User: How does this starting antibody Fv sit on transcription elongation factor Spt4 from a Thermoprotei archaeon?

Target: MPRREPLSSFLACRRCKALFSVPQKSEEPIRCPYCGSTDVSDDWEGLVIIADVNSLIAQRLNIKRPGYYAIKVR

Starting design: VH: QVQLQETGGGLVQPGGSMKISCVTSGFSFLFRAMSWVRQSPGKGLEWVAEIDDFVRGRTTYYAPSVKGRFTVSRDDSQNMVYLQMNNLRAEDTGIYYCAQSGPLEDFFSYWGQGTTVTVSS VL: DIVLTQTPLTLPVSPGQRATISCRASQSVTYGGDSYLNWYQQKPGQPPKLLVHAATNLASGVPARFSGSGSGTDFTLTIHPVEPEDFATYYCQQDYSNPLTFGGGTKLEIK

Structure prediction before any mutation:
């Protein structure tokens, strides 16, 4: 496993669209570290990186925190 | 326009300490991992330290040759990266570059001009 | 640590010819079909400049006469045709595992 995960291995939250890396295997359910939802998917496409939550694209997408986000999550 | 500028190098005696800095501009610093890479005639290019972006928890990593002696840090509000170097040795002598990785990639897309650190009696 | 061994150490070539620079890793830097091997060019008094990432992808603004190839442990940077501005030192670098490591460099010299 390379030191830095490829983007394709990230999970997306179905609730908030945040992309995140999965920790090493655990007995706990995988939760979105941003909203706490367990409704996560490995089937996502598109990437938006939000640095400024006041930007037009952040407002249009209703994104409240800086982060990596999927455009579409299935 | 991406710019990285290192400052703070100079002459220091063995066992001494020094802090070098890198100011950045022209990109979204918050989502960039930043590294220090040094270069010397005897050892060539050597990765020294890395600090991850905000999303990845600003996690720090160190080369074995400097672990325990060097501390990398960042100030995201000022777009600054720092390297605190303690217990310096002659083999730490070199040009120290600040280098930027892409938000999703580990290769070094942009480099500063370097600041020279000389550890000598 | 992954050791990168570059050959040759010095490569004399004439402008217009082909230059081939080798980088061998002490263990594989390829995973899932992706190679974690980069190439940099450095001229005296300047920092390194990225040429190739992921073994084969040219960085923005790099001329098509540069190409990277290889996988696993064996990688090659090819310059064809060599131009006068290409005389410089070339470094490979792996970003597969910590510590990140560089090859020892290959100096491309005018023959």
């Amino acid at each position: 496993m390379p030191r830095r995960e490829p983007l394709s291995s990230f999970l997306a939250c179905r609730r908030c669209k945040a992309l995140f890396s999965v920790p090493q295997k655990s007995e706990e359910p995988i939760r979105c570290p941003y909203c706490g939802s367990t409704d996560v998917s490995d089937d996502w496409e598109g990437l938006v990186i939000i640095a400024d939550v006041n930007s037009l694209i952040a407002q249009r997408l209703n994104i409240k925190r800086p982060g990596y986000y999927a455009i579409k999550v299935r | 326009q991406v710019q990285l500028q290192e400052t703070g190098g100079g002459l220091v005696q063995p066992g001494g300490s020094m802090k070098i800095s890198c100011v950045t501009s022209g990109f979204s610093f918050l989502f960039r991992a930043m590294s220090w890479v040094r270069q010397s005639p005897g050892k060539g290019l050597e990765w020294v330290a890395e600090i991850d972006d905000f999303v990845r928890g600003r996690t720090t990593y160190y080369a074995p040759s400097v672990k325990g002696r060097f501390t990398v840090s960042r100030d995201d509000s000022q777009n600054m990266v720092y390297l605190q170097m303690n217990n310096l040795r002659a083999e730490d002598t070199g040009i120290y570059y600040c280098a930027q990785s892409g938000p999703l990639e580990d290769f070094f897309s942009y480099w500063g001009q370097g600041t020279t650190v000389t550890v000598s009696s | 640590d992954i050791v990168l061994t570059q050959t040759p150490l010095t490569l004399p070539v004439s402008p217009g010819q082909r230059a081939t620079i080798s980088c061998r890793a002490s263990q594989s830097v390829t995973y899932g079909g992706d190679s974690y091997l980069n190439w940099y060019q450095q001229k005296p008094g300047q920092p390194p400049k990225l040429l190739v990432h992921a073994a084969t992808n040219l960085a923005s603004g790099v001329p098509a006469r540069f190409s990277g190839s290889g996988s696993g442990t064996d990688f090659t940077l090819t310059i064809h045709p060599v131009e006068p501005e290409d005389f410089a030192t070339y470094y490979c670098q792996q970003d597969y595992s910590n510590p990140l490591t560089f090859g020892g460099g290959t100096k491309l010299e005018i023959k």

Model: The prediction cannot place it reliably. All structures and outcomes here are computed, not measured, and real binding may differ. Numbering runs sequentially along each chain.

User: The first round is heavy-chain D53E. What happens?

Model: With no settled pose, the aspartate has no assignable contacts. The mutation is predicted to be advantageous and becomes the baseline. Glutamate hydrogen-bonds to target Y68, perhaps thanks to its longer reach.

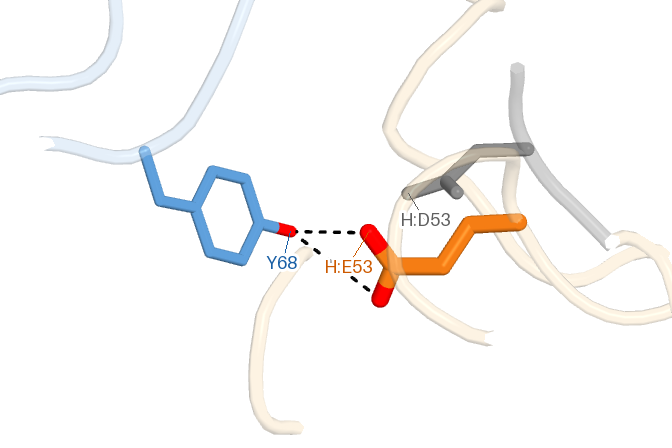
Heavy-chain D53E beside target Y68, with the old side chain gray, the new one orange and target residues blue. Here and below, any dashes link polar atoms that lie close in one sampled model; the text goes by what most predictions agree on, which may be fewer bonds.

User: And heavy-chain D52E?

Model: This aspartate forms a salt bridge with target R4. Predicted binding is stronger, so the mutation stays. Glutamate keeps the bridge, while heavy-chain E50 loses its own to R4 and the heavy-chain G102 backbone gains a hydrogen bond there. The extra length may position the arginine better.

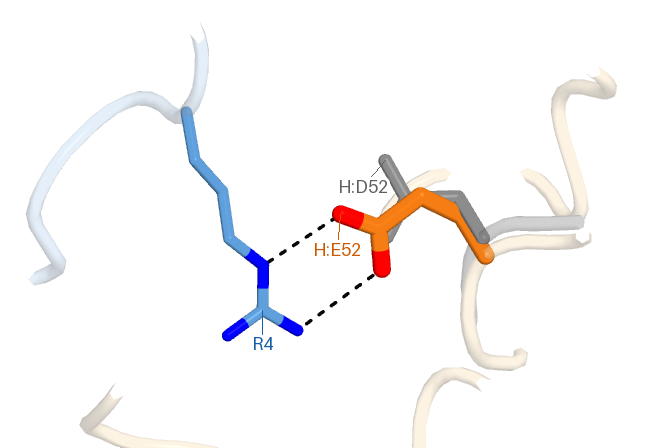
Heavy-chain D52E beside target R4.

User: What about light-chain Y31W+Y36S+S97T?

Model: Both tyrosines touch target P2, the first also M1, and the serine grazes R3. The modelled interface deteriorates sharply, so the baseline stands. Tryptophan touches only P2, the new serine has no lasting contact, and threonine still grazes R3. Losing cover around the target's N-terminus may be responsible.

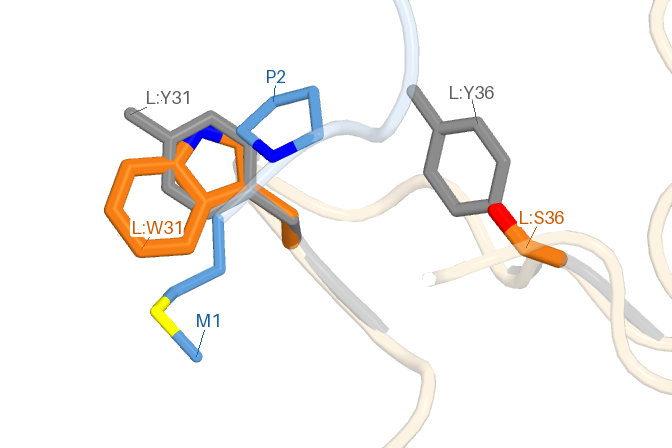
Light-chain Y31W+Y36S near target M1 and P2, with the old binder overlaid on the new pose.

User: Heavy-chain S28G with light-chain N98E+L100F?

Model: Serine brushes target A51, while asparagine hydrogen-bonds to target R3 and leucine lies against it. The set is expected to reduce affinity greatly and is dropped. Glycine loses contact, though glutamate bridges to R3 and phenylalanine touches it. An added charge pair apparently cannot offset the other changes.

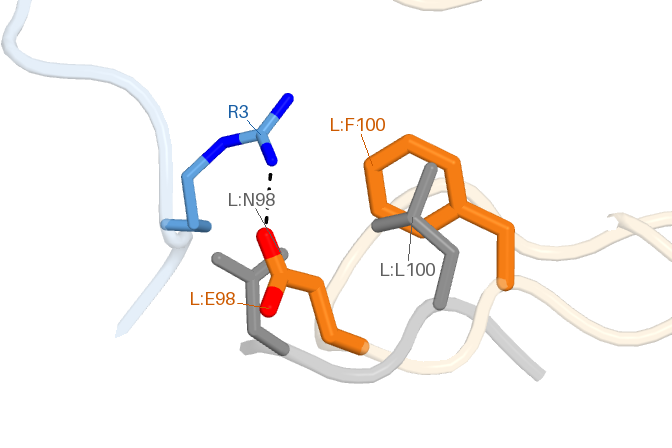
Light-chain N98E+L100F around target R3.

User: What does heavy-chain F31L do?

Model: Phenylalanine spans target I49, I50, A51, P66, G67 and Y68. The mutation is predicted to weaken binding and is set aside. Leucine reaches only A51, G67 and Y68, and the reduced coverage seems costly on this baseline.

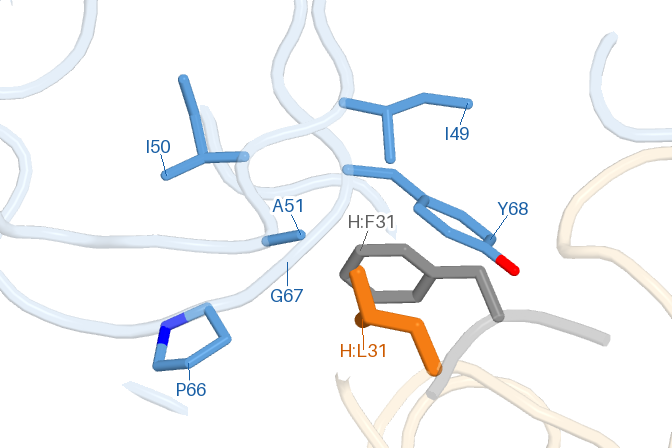
Heavy-chain F31L against target I49 to A51 and P66 to Y68.

User: And heavy-chain V55P?

Model: Valine rests on target G67 and Y68. Predicted binding is much weaker, so valine stays. Proline keeps Y68 and makes a backbone hydrogen bond with target S21, but heavy-chain E52 loses its bridge to target R4. The rigid ring may reshape the loop unfavorably in this setting.

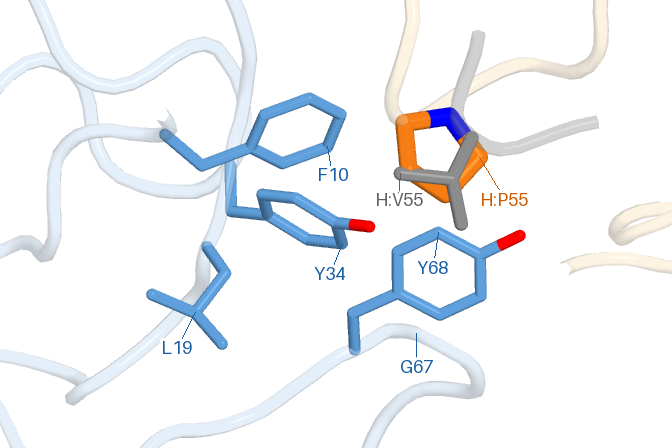
Heavy-chain V55P near target F10, Y34, G67 and Y68.

User: How does heavy-chain D106T fare?

Model: Aspartate pairs with target R3 and lies against R4. The change is predicted to be damaging and is not kept. Threonine touches R4 but cannot form the salt bridge, suggesting that negative charge matters here.

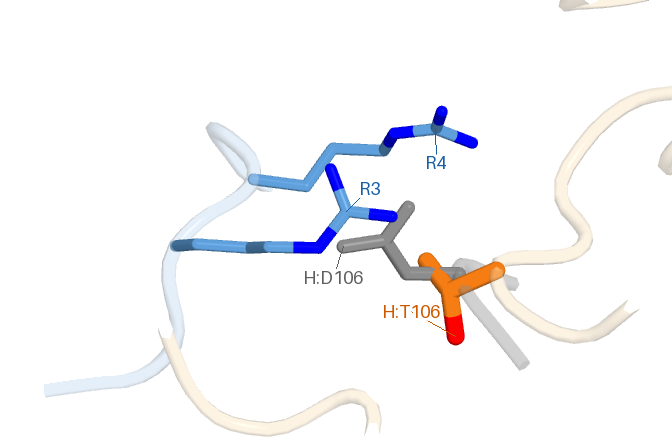
Heavy-chain D106T beside target R3 and R4.

User: Next is heavy-chain A33L+P103I with light-chain Y31W+S97A.

Model: On the target, alanine grazes R4, proline touches I49 and Y68, tyrosine covers M1 and P2, and serine brushes R3. The modelled interface improves, and all are carried forward. Leucine presses against R4, isoleucine only skims proline's partners, and the mutated light-chain positions keep their contacts. Heavy-chain E53 trades its hydrogen bond to target Y68 for an R4 salt bridge. Enclosing R4 may help, though no mutation is isolated.

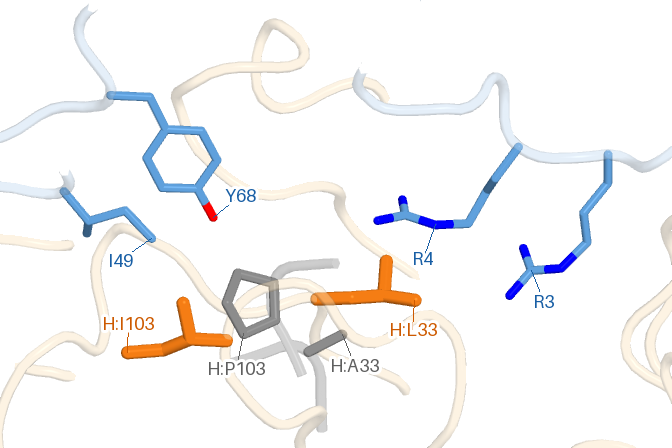
Heavy-chain A33L+P103I with target R3, R4, I49 and Y68.

User: Heavy-chain S28T?

Model: Serine lightly touches target A51. The mutation is predicted to be tolerated, with no clear gain, so the baseline holds. Threonine makes the same faint contact, which probably explains the tie.

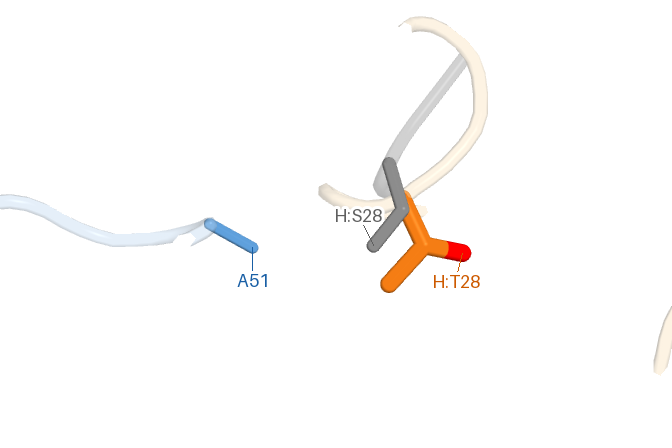
Heavy-chain S28T beside target A51.

User: What of heavy-chain F31M+E53Q with light-chain W31I+L100M?

Model: Phenylalanine covers target I49 to A51 and P66 to Y68, glutamate bridges to R4, tryptophan covers M1 and P2, and leucine touches R3. Predicted binding is weaker, and the set is discarded. Heavy-chain M31 keeps only P66 to Y68, glutamine hydrogen-bonds to R4 and Y68, isoleucine loses P2, and light-chain M100 retains R3. Lost charge and thinner packing could both contribute.

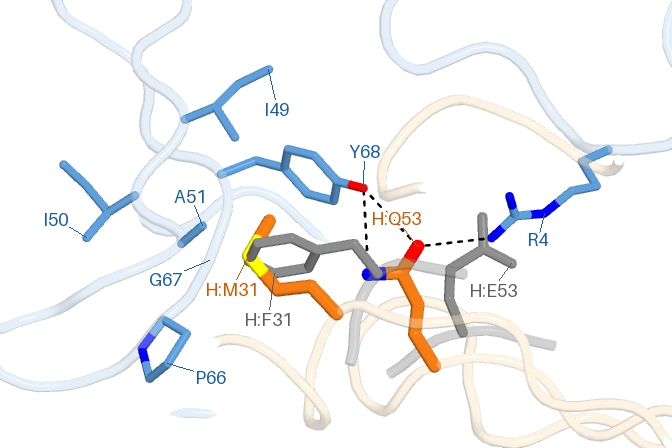
Heavy-chain F31M+E53Q with target R4, I49 to A51 and P66 to Y68.

User: And heavy-chain S28F+L30W+E53Y+I103V?

Model: Serine grazes target A51, leucine touches P66, glutamate pairs with R4, and isoleucine skims I49 and Y68. This round is predicted to be severely damaging, leaving the baseline unchanged. No dependable pose emerges, so contacts cannot explain it, though the added rings might crowd the site.

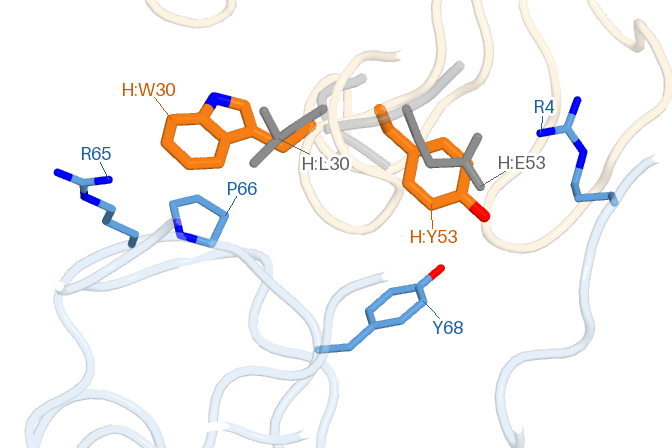
Heavy-chain L30W+E53Y with target R4, R65, P66 and Y68.

User: What does heavy-chain F31L do on the present baseline?

Model: Phenylalanine still spans target I49 to A51 and P66 to Y68. This time the mutation is expected to enhance affinity, and it is adopted. Leucine holds P66 to Y68, heavy-chain S28 settles onto target A51, and heavy-chain F54 reaches target P33 and R65. The mutations adopted since the earlier attempt may let neighbors compensate for a smaller side chain.

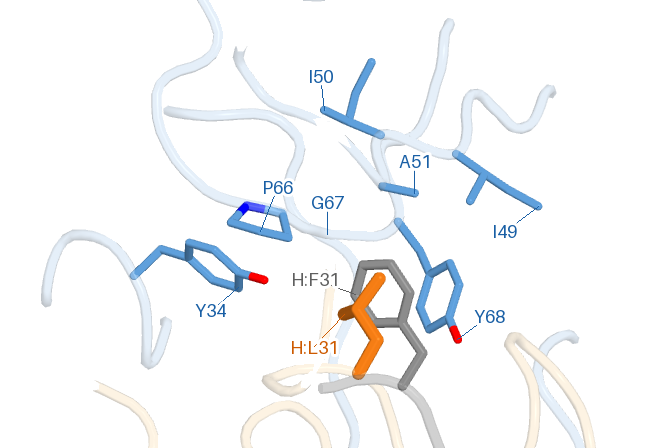
Heavy-chain F31L near target Y34, I49 to A51 and P66 to Y68.

User: Light-chain Y36F?

Model: Tyrosine lies against target P2. Predicted binding is about the same, and tyrosine stays. Phenylalanine also meets P2, so the hydroxyl seems dispensable.

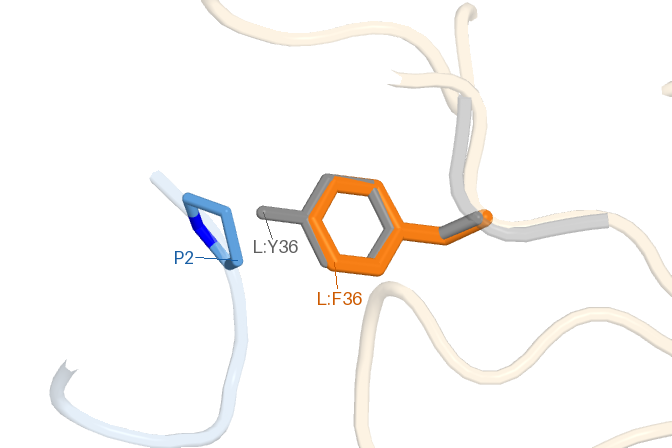
Light-chain Y36F beside target P2.

User: How about heavy-chain S28T+R32S+V55P?

Model: Serine touches target A51, and arginine has no stable partner. Valine contacts target F20, Y34 and Y68, with a backbone hydrogen bond to S21. The combination is predicted to strengthen binding and becomes the baseline. Threonine hydrogen-bonds to the A51 backbone and reaches target P66, the new serine stays unengaged, and proline keeps S21 and Y68. Heavy-chain E53 regains its Y68 hydrogen bond. Proline may now suit a loop already bonded to S21, but the credit cannot be divided.

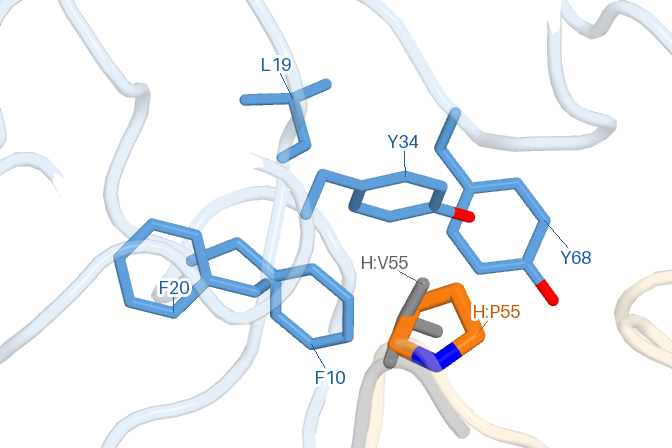
Heavy-chain V55P near target F10, F20, Y34 and Y68.

User: And heavy-chain L31W?

Model: Leucine sits on target P66 to Y68. The modelled interface deteriorates greatly, so leucine remains. Tryptophan adds target I49 to A51, but heavy-chain T28 loses its A51 hydrogen bond and P66 contact. The large ring probably displaces its neighbor.

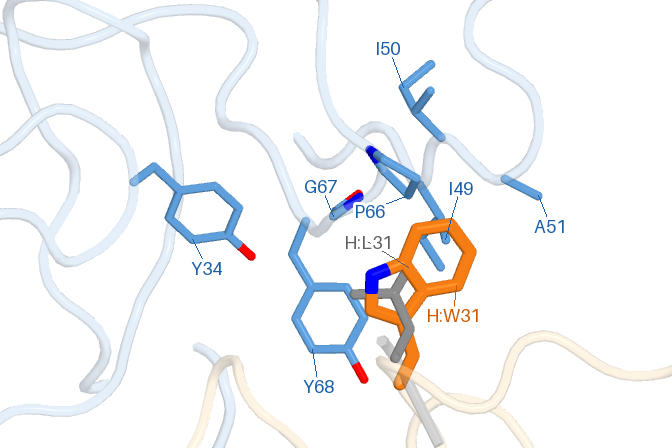
Heavy-chain L31W against target I49 to A51 and P66 to Y68.

User: Heavy-chain L31V+L104Y with light-chain Y96G?

Model: The first leucine covers target P66 to Y68, the second L7, I49 and Y68. Tyrosine lies on target M1 and P2 and hydrogen-bonds with the M1 and R3 backbones. The set is expected to reduce affinity and is rejected. Valine keeps its partners, but the new tyrosine loses Y68 and glycine merely grazes M1 and R3. A looser hold on the N-terminus is one plausible cause.

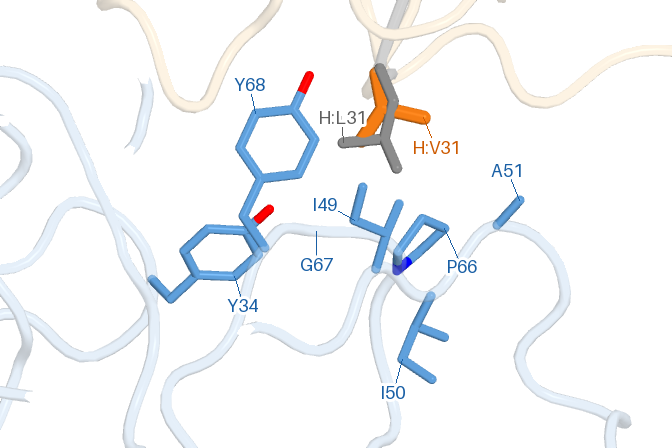
Heavy-chain L31V near target I49 to A51 and P66 to Y68.

User: Which design is best overall, and what does this target want?

Model: The best carries heavy-chain S28T+F31L+R32S+A33L+D52E+D53E+V55P+P103I and light-chain Y31W+S97A. Its modelled pose is confident, and predicted binding is far stronger than at the start.

Final design: VH: QVQLQETGGGLVQPGGSMKISCVTSGFTFLLSLMSWVRQSPGKGLEWVAEIEEFPRGRTTYYAPSVKGRFTVSRDDSQNMVYLQMNNLRAEDTGIYYCAQSGILEDFFSYWGQGTTVTVSS VL: DIVLTQTPLTLPVSPGQRATISCRASQSVTWGGDSYLNWYQQKPGQPPKLLVHAATNLASGVPARFSGSGSGTDFTLTIHPVEPEDFATYYCQQDYANPLTFGGGTKLEIK

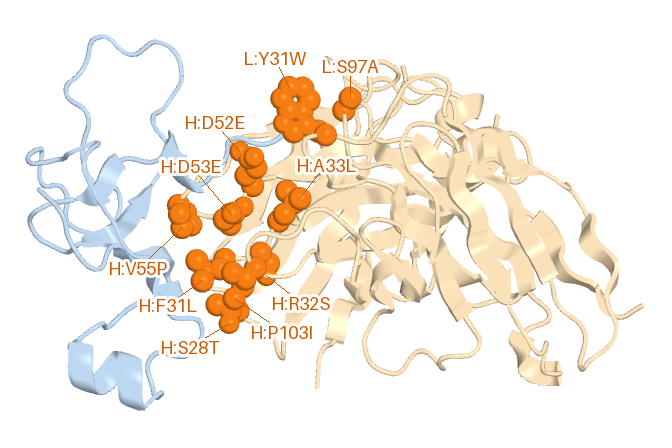
The final complex, with the target pale blue, the binder pale orange and side chains differing from the start as orange spheres.

Model: The predictions favor acids around target R3 and R4, supplied by heavy-chain E50, E52, E53 and D106, with glutamate preferred to aspartate at 52 and 53. They favor aromatic cover for target M1 and P2 from light-chain W31, Y36 and Y96.

On the target surface around I49, A51 and P66 to Y68, they favor moderately sized hydrophobic side chains at heavy-chain 31, 55 and 104, with a hydrogen bond from heavy-chain T28. Heavy-chain F54 covers target P33 and Y34.

They disfavor neutralizing heavy-chain D106, placing tryptophan at heavy-chain 31, and combinations that strip the light-chain rings or the charge of heavy-chain E53. Heavy-chain F31L and V55P are favored only alongside other changes, so a rejected mutation can merit another look once its surroundings change.